# Tuning a nanobody against a Planctomycetia plasmid stabilization protein

An arginine stands out on one helix of this target, a plasmid stabilization protein from Planctomycetia, offering both a charged tip and a long nonpolar stalk. The rest of the site includes several glutamates, a hydrophobic patch and an exposed strand edge. The binder is a nanobody, numbered sequentially along its chain rather than by an antibody scheme.

Target: MKPTTLHEDAEAELCQALEYYAGQRPGLDGEFRREFEEALKRIRENPLTYAVEDDDGVRYCPLRRFPYTLVYVDLNDCVWVAAMAHQHRRPRYWAIRRPSV

Starting nanobody: QVQLQESGGGSVQAGGSLRLSCVASGSGISISFADWYRQAPGKQRELVAGILSSGRTSYGDFVKGRFTISRDNAKNTVYLQMDSLKPEDTAVYYCAAWVRMPSGGSTLYWGHGTQVTVSS

Predicted structure:
């Protein structure tokens, strides 16, 4: 099973979401974290689960109860997460991001 | 290259304490954020505690103040102090950490797990 990697801006977005939900209600950040891990498990076990929406190989794994989507690419050597995208951000705002070399 | 190693598990009587450690090893790496999970036989893996790079912590509802997650960034180590242990805490405990790489970005690693057994 190949590794899962996060772009540093995706990591920042994830941490910002966790901080936000921790401030809303006790335990809500834990619920968000569990859904994030469940989504990672889905894309790690079968990276092809979600169809490519555009012609650039990018796939979208939405969380169930939170308005966030994991934006990812199935690369030969990893599953690369480009963004932890809130549904109200500009479409494709993450498109400049590139995996680490 | 990068490895996570848990230690500190073992057998203890109810009411006792254990301290788990998770050490990330590798050149030029650091821990971004990390979690402890546990899994008892026949049960789903569940989040025990998490700690962000900011130091903010979160805990599973069942913890009820009995466990404390902490980190030592200089040692690339995450700890779980477990006090007032109960037989239902018996499980394999796993460290999961997002590790920042020298090349940029973070990669998820899992430890092997360490057995915690709490007897009545």
């Amino acid at each position: 099973m190949k590794p899962t990697t996060l772009h540093e801006d995706a990591e920042a977005e994830l941490c910002q979401a966790l901080e936000y939900y921790a401030g809303q209600r006790p335990g809500l950040d834990g619920e968000f974290r569990r859904e994030f891990e469940e989504a990672l498990k889905r894309i790690r076990e079968n990276p092809l689960t979600y169809a490519v929406e555009d012609d650039d190989g990018v796939r979208y794994c939405p969380l169930r109860r939170f308005p966030y989507t994991l934006v990812y690419v199935d690369l030969n050597d990893c599953v690369w997460v480009a963004a932890m995208a809130h549904q109200h951000r500009r479409p494709r705002y993450w498109a400049i991001r590139r995996p680490s070399v | 290259q990068v490895q996570l190693q848990e230690s500190g598990g073992g057998s203890v009587q109810a009411g006792g304490s254990l301290r788990l450690s998770c050490v990330a090893s590798g050149s030029g790496i650091s821990i971004s954020f990390a979690d402890w999970y546990r899994q008892a036989p026949g049960k789903q893996r569940e989040l025990v505690a998490g700690i962000l790079s900011s130091g903010r912590t979160s805990y599973g509802d069942f913890v009820k103040g009995r466990f404390t997650i902490s980190r030592d960034n200089a040692k690339n180590t995450v700890y779980l102090q477990m006090d007032s242990l109960k037989p239902e805490d018996t499980a394999v405990y796993y460290c999961a950490a997002w590790v920042r790489m020298p090349s940029g970005g973070s990669t998820l690693y899992w430890g092997h797990g360490t057995q915690v057994t709490v007897s009545s």

All structures and effects here are computed predictions, plausible but untested by experiment.

Initially, the nanobody's CDR1 and framework meet that arginine, target Arg33. CDR2 covers target Leu18 and Glu19, while CDR3 runs along the strand at target Thr4 to Leu6. Each variant is compared with the template, meaning the best design so far. Substitutions are always in the binder.

## Asp35Gly + Arg100Gly

As a variant of the starting template, Asp35Gly + Arg100Gly is a far weaker predicted binder. Asp35 in CDR1 forms a salt bridge with target Arg33, and Arg100 in CDR3 forms one with target Glu11. Glycine can supply neither and also loosens the backbone. No reliable complex emerges, and either substitution could be responsible.

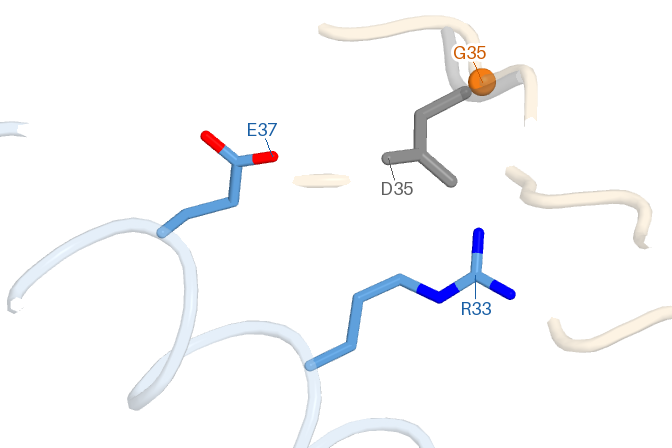
Asp35Gly is laid onto the template's pose near target Arg33 and Glu37, with the old side chain gray, the new residue orange and the target's residues blue. Only one of the repeated predictions is pictured each time, with dashes for its possible hydrogen bonds; a bond that most other predictions lack is treated as absent in the text.

## Ser32Asp + Ser54Asn

If Ser32Asp + Ser54Asn is applied, predicted binding drops sharply. Ser32 in CDR1 hydrogen-bonds to target Glu11, and Ser54 in CDR2 to target Glu19. The variant has no dependable pose. Aspartate beside Glu11 plausibly brings repulsion, though the bulkier asparagine may contribute.

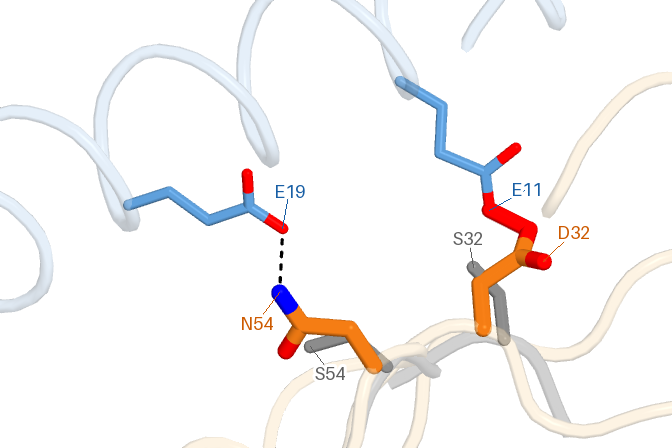
Ser32Asp and Ser54Asn are shown with target Glu11 and Glu19.

## Ser32Lys

If you make Ser32Lys alone, modelled binding falls steeply. Lysine looks like a natural partner for target Glu11, yet replacing the hydrogen-bonding serine leaves no convincing complex. Perhaps there is too little room, or it competes with binder Arg100 for that glutamate.

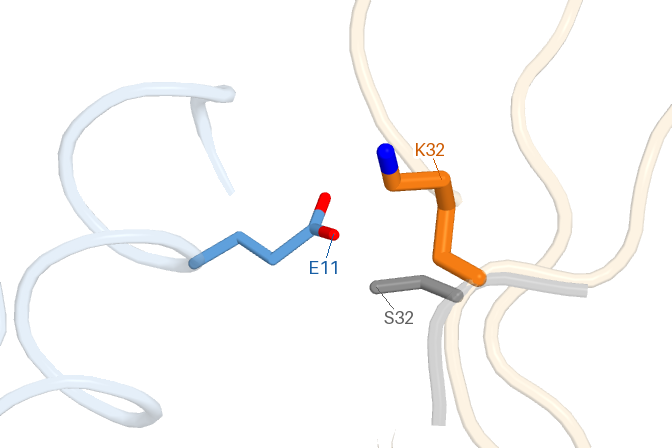
Ser32Lys is shown with target Glu11.

## Asp35Tyr + Leu108Glu

Swapping in Asp35Tyr + Leu108Glu gives a stronger predicted binder, which becomes the template. Tyr35 gives up the salt bridge but still lies against target Arg33, and an aromatic ring suits arginine's flat tip and stalk. In CDR3, Glu108 loses leucine's backbone hydrogen bond to target Thr4 and sits near the like-charged target Glu37. Packing against target Thr5 and Glu37 also fades. Tyrosine is the likelier benefit, but this pair cannot establish that.

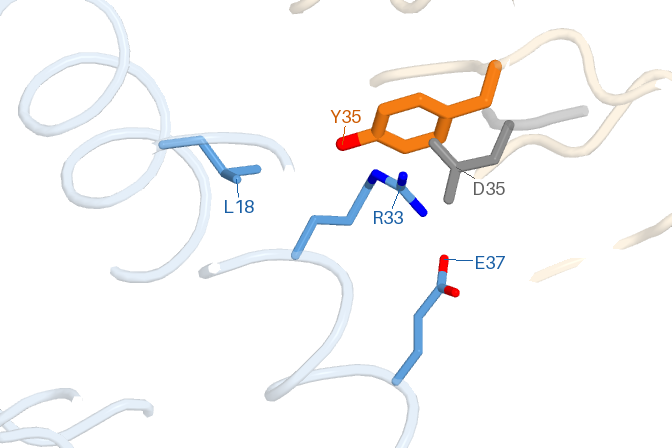
Asp35Tyr is shown with target Leu18, Arg33 and Glu37.

## Ser32Ala + Ser53Asp

The modelled interaction gains strength with Ser32Ala + Ser53Asp, and both are carried forward. Ala32 rests against target Glu11 in place of serine's hydrogen bond. In CDR2, Ser53 only grazes target Cys15, and Asp53 has no consistent partner. The contacts don't explain the gain, although the three replacements at 32 together suggest that a small, uncharged residue fits best.

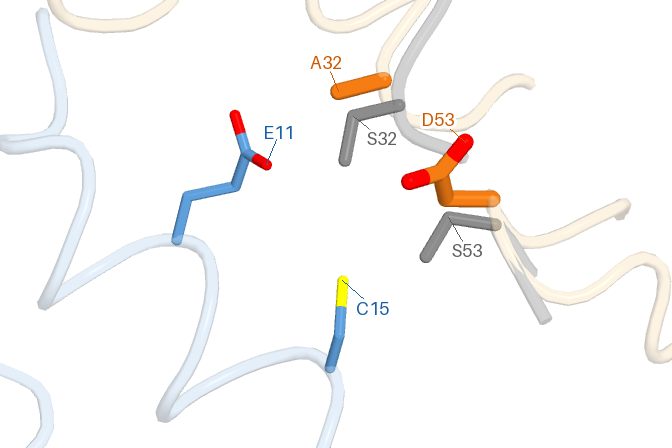
Ser32Ala and Ser53Asp are shown with target Glu11 and Cys15.

## Ser58Val

As a variant of the template, Ser58Val is a weaker predicted binder. This CDR2 serine just brushes target Asp29, and valine brushes Asp29 and Gly30. Elsewhere, binder Tyr35 gains a hydrogen bond to target Arg33, and binder Glu108 a backbone one to target Thr4, so the contacts offer no clear reason for the decline.

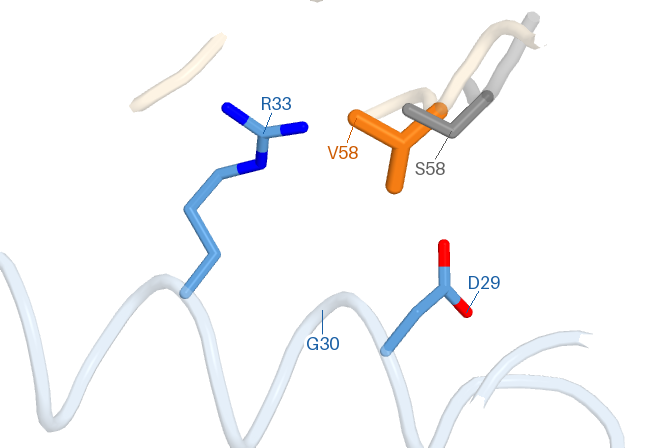
Ser58Val is shown with target Asp29, Gly30 and Arg33.

## Ser58Asn + Gly104Asp

If Ser58Asn + Gly104Asp is applied, predicted binding goes down. Asn58 makes fuller contact with target Asp29, including a hydrogen bond. In CDR3, Gly104 bonds to target Ser100 through its backbone. Asp104 also hydrogen-bonds to that serine but brings its charge near target Glu8. That repulsion may outweigh the new contact.

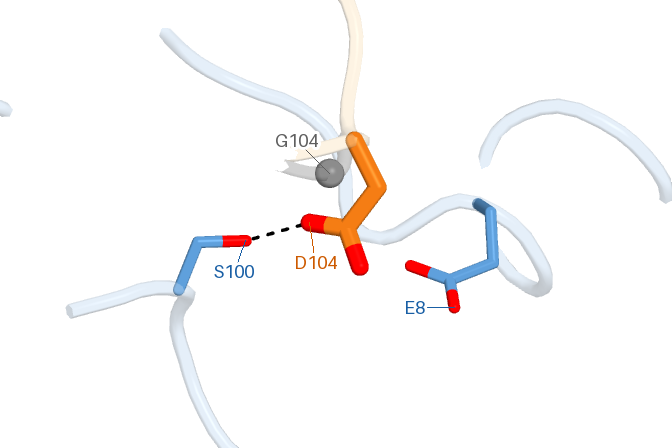
Gly104Asp is shown with target Glu8 and Ser100.

## Gly105Asp + Ser106Asn

If you make Gly105Asp + Ser106Asn in CDR3, computed binding weakens. Ser106 pairs backbone to backbone with target Leu6 and hydrogen-bonds to target Glu11, and Asn106 keeps neither bond. Gly105 skims target Leu6 to Glu8 and Ser100, whereas Asp105 only skims Thr5. The pose shifts, gaining contacts with target Leu18 and Asp29 but losing packing at Thr4, Glu11 and Glu19. This stretch probably needs small residues to lie against the strand.

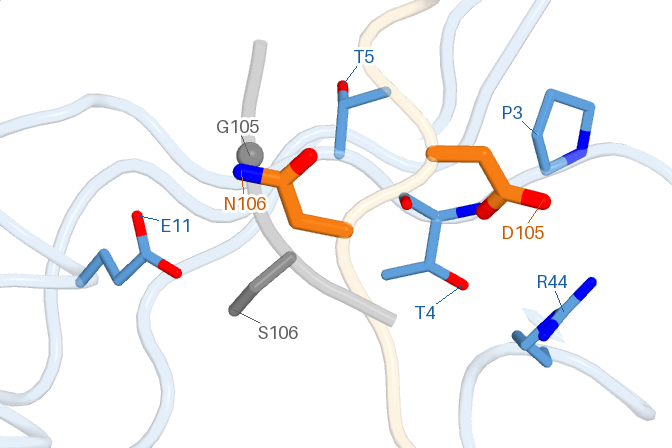
Gly105Asp and Ser106Asn are shown with target Pro3, Thr4, Thr5, Glu11 and Arg44, with the old binder laid onto the new pose.

## Tyr35Asp + Glu108Leu

Swapping in Tyr35Asp + Glu108Leu leaves predicted binding about the same, so the template stays. Asp35 regains its salt bridge with target Arg33, while binder Tyr37 loses a hydrogen bond to that arginine. In the current template, Glu108 forms a salt bridge with target Arg44. Leucine trades this for the backbone bond to target Thr4, and binder Trp98 again contacts target Thr5. Gains and losses may cancel.

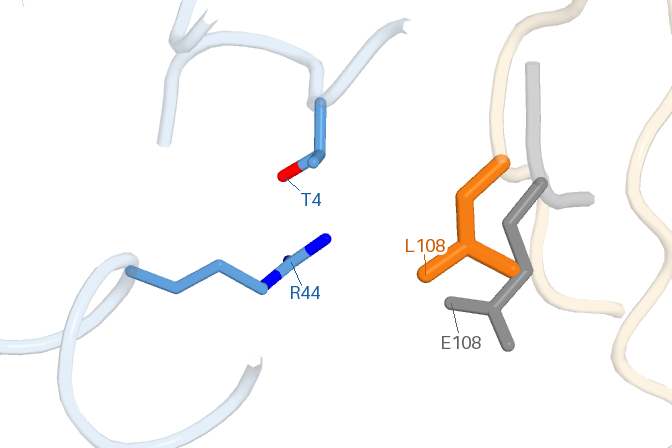
Glu108Leu is shown with target Thr4 and Arg44.

## Leu52Ile

The modelled interaction loses strength with Leu52Ile. Both isomers sit against target Leu18 and Glu19 from CDR2, so the contacts don't distinguish them. Isoleucine branches closer to the backbone and may fit this surface less snugly.

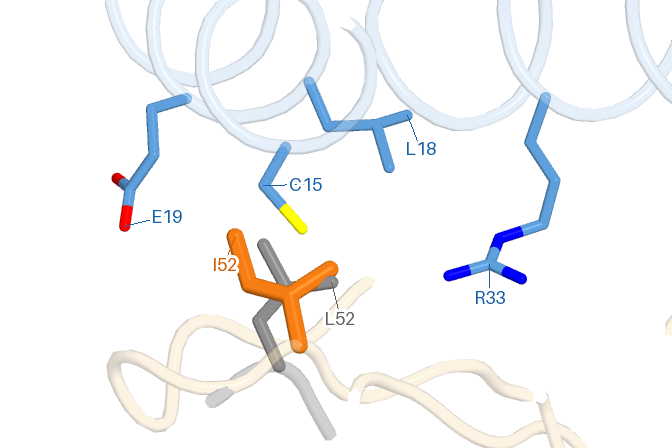
Leu52Ile is shown with target Cys15, Leu18, Glu19 and Arg33.

## Tyr35Trp + Glu108Tyr

As a variant of the template, Tyr35Trp + Glu108Tyr is predicted to bind about equally well and is not kept. Tryptophan lies against target Arg33 as tyrosine does. Tyr108 gives up the salt bridge to target Arg44, but restores the backbone bond to Thr4, hydrogen-bonds to Glu37 and touches Leu40. Binder Trp98 also recovers target Thr5. The additional contacts bring no net gain.

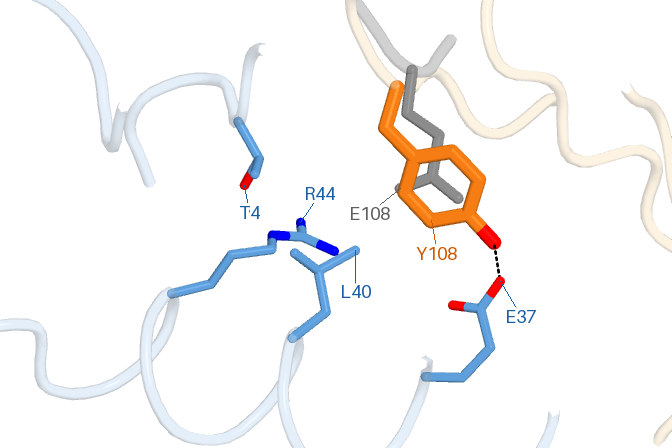
Glu108Tyr is shown with target Thr4, Glu37, Leu40 and Arg44.

## Glu108Leu

If Glu108Leu is applied alone, predicted binding goes up, making this the new template. The backbone bond to target Thr4 returns, at the cost of the salt bridge to target Arg44 and binder Tyr37's hydrogen bond to target Arg33. Strand pairing seems to be worth more than the ion pair. Since the same substitution only breaks even alongside Tyr35Asp, tyrosine also appears preferable to aspartate at 35.

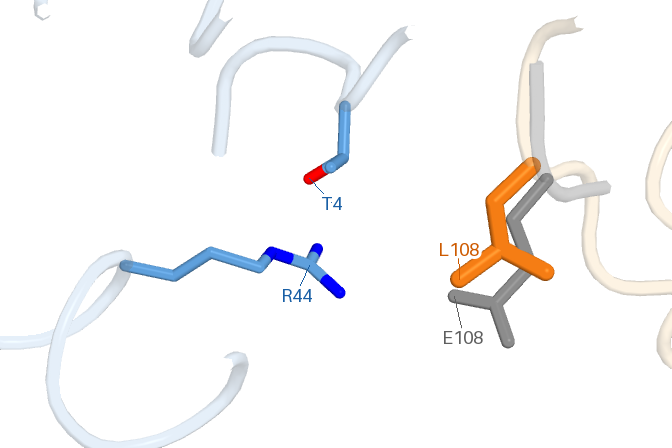
Glu108Leu is shown with target Thr4 and Arg44.

## Ser106Leu

If you make Ser106Leu, modelled binding drops heavily, with no trustworthy pose. Leucine cannot replace serine's side-chain hydrogen bond to target Glu11, and its bulk may disrupt the backbone pairing with target Leu6. That would fit the loss of both bonds with asparagine.

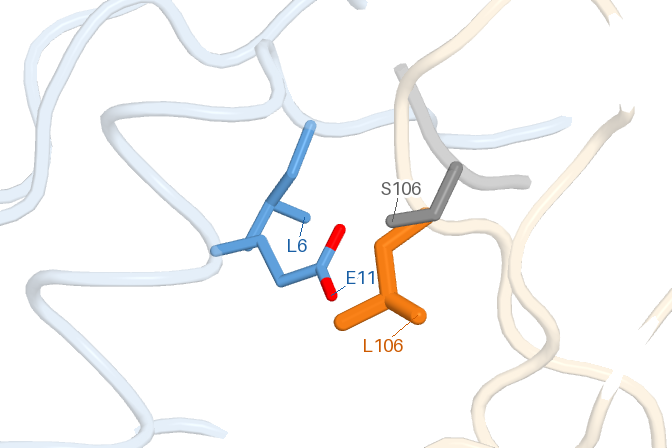
Ser106Leu is shown with target Leu6 and Glu11.

## Leu52Ile + Gly105Leu

Swapping in Leu52Ile + Gly105Leu leaves a much weaker predicted binder without a settled pose. Position 52, against target Leu18 and Glu19, already fares worse with isoleucine. The larger loss here suggests that Leu105 adds trouble, perhaps by crowding target Leu6 to Glu8 or restricting a bend that glycine permits.

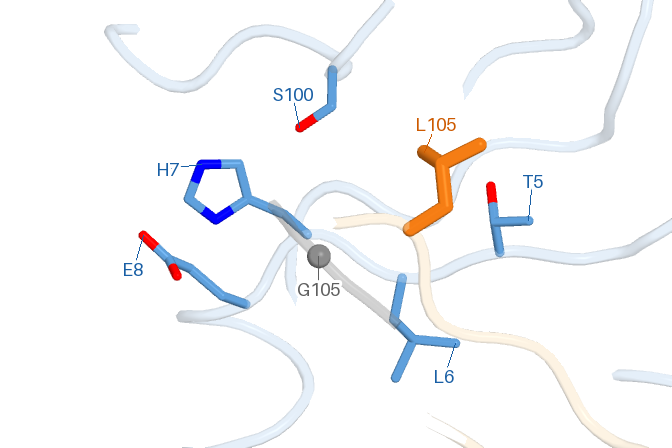
Gly105Leu is shown with target Thr5, Leu6, His7, Glu8 and Ser100.

## Ser58Gly + Ser106Asn

The computed interaction loses a great deal of strength with Ser58Gly + Ser106Asn, and its geometry becomes uncertain. Ser58 has only marginal contact with target Asp29, whereas Ser106 holds target Leu6 and Glu11. Suspicion falls on 106, where every larger replacement accompanies a loss, though glycine could also loosen CDR2.

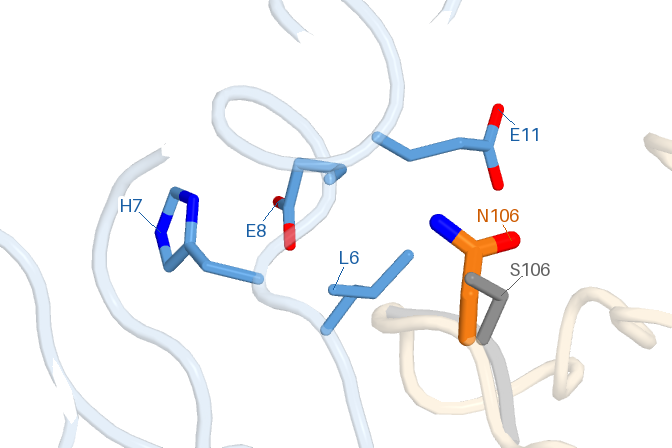
Ser106Asn is laid onto the template's pose beside target Leu6, His7, Glu8 and Glu11.

## Tyr35Arg + Leu108Lys

As a variant of the template, Tyr35Arg + Leu108Lys is a far weaker predicted binder, with no reliable placement. Arginine replaces the ring against target Arg33 with a like charge. Lysine replaces the leucine that pairs with target Thr4, at a position within reach of target Arg44. Repulsion at either spot is plausible.

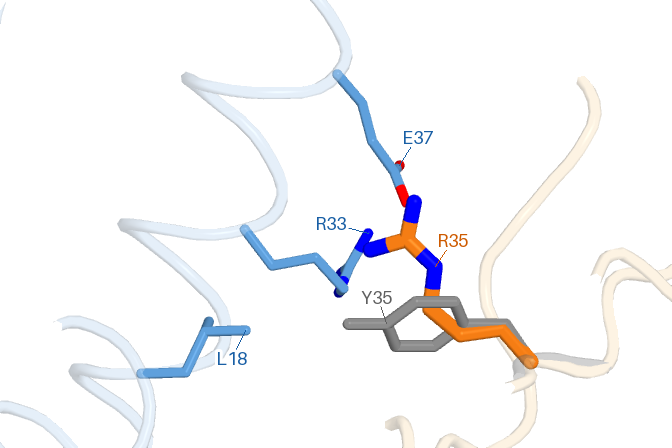
Tyr35Arg is laid onto the template's pose near target Leu18, Arg33 and Glu37.

## Leu52Val + Arg100Lys

If Leu52Val + Arg100Lys is applied, predicted binding falls sharply and no credible complex forms. Valine has less reach toward target Leu18 and Glu19 and branches early, like isoleucine. Binder Arg100 lies against target Glu11 and forms a salt bridge with it. Lysine keeps the charge but lacks arginine's broad hydrogen-bonding tip. Either conservative change could be costly.

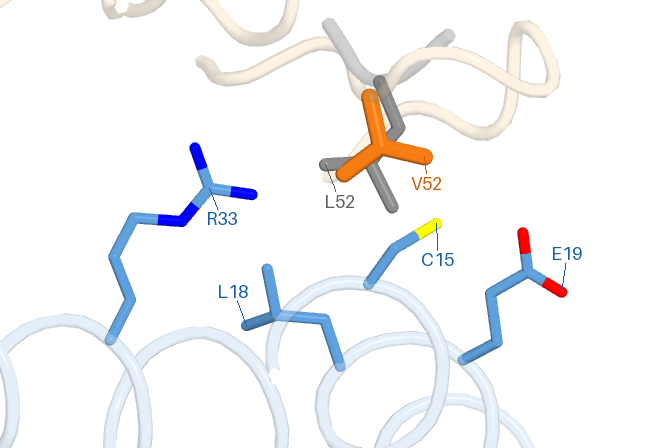
Leu52Val is shown with target Cys15, Leu18, Glu19 and Arg33.

## Ser103Arg

If you make Ser103Arg in CDR3, modelled binding stays roughly where it is, and the template is unchanged. The backbone bond to target Ser100 survives, while arginine rests against target Val101 and hydrogen-bonds to its backbone. Binder Tyr37 gains a hydrogen bond to target Arg33 but loses packing against Glu37. This position seems to tolerate bulk without profiting from it.

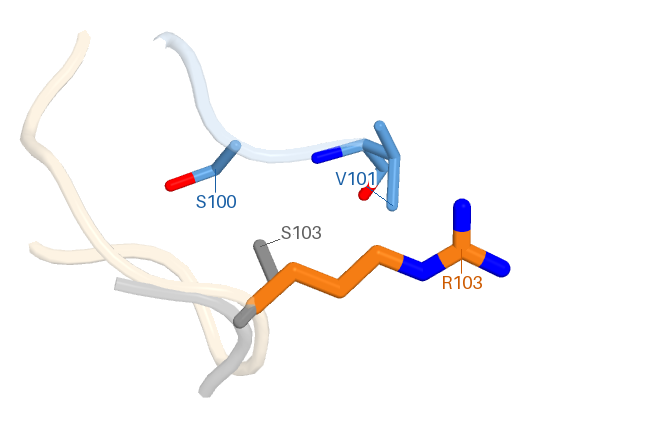
Ser103Arg is shown with target Ser100 and Val101.

## The resulting design

The best design carries Ser32Ala + Asp35Tyr + Ser53Asp, with the original Leu108 restored. It is predicted to bind far better than the start, through a confidently modelled interface.

Final nanobody: QVQLQESGGGSVQAGGSLRLSCVASGSGISIAFAYWYRQAPGKQRELVAGILDSGRTSYGDFVKGRFTISRDNAKNTVYLQMDSLKPEDTAVYYCAAWVRMPSGGSTLYWGHGTQVTVSS

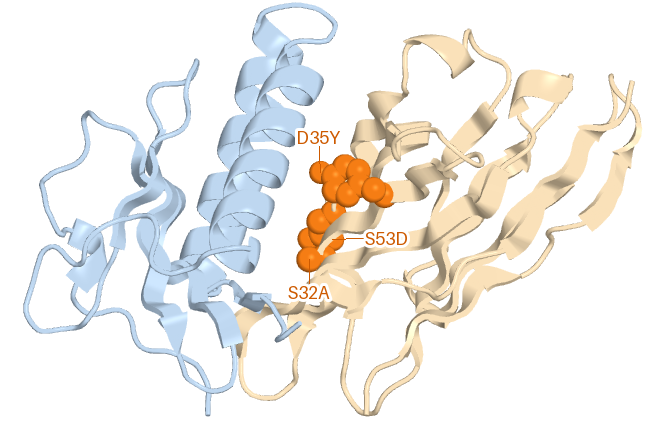
The final complex shows the target in pale blue, the binder in pale orange and the side chains that differ from the start as orange spheres.

## What this target wants from a binder

The predictions favor a CDR3 that pairs with the target's strand, with binder Ser106 opposite Leu6 and binder Leu108 opposite Thr4. They favor keeping Gly104 and Gly105 in that loop, along with Arg100 facing target Glu11 and a small, uncharged residue at binder position 32.

At target Arg33, they favor an aromatic side chain at binder position 35, with binder Leu47 alongside. In CDR2, Leu52 suits target Leu18 and Glu19, while Ser54 and Arg56 give Glu19 polar partners. Binder Phe33 and Trp98 cover the target's hydrophobic patch, including Leu14, Phe36 and Leu40, though neither is varied here.

The modelled losses argue against charge at binder position 32, bulk at 105 or 106, early branching at 52, replacing Ser58, and like charges facing the target's glutamates or arginines. Several of these warnings rest on paired substitutions, so they are tentative. Overall, the predictions reward close fit and intact backbone pairing more consistently than added salt bridges.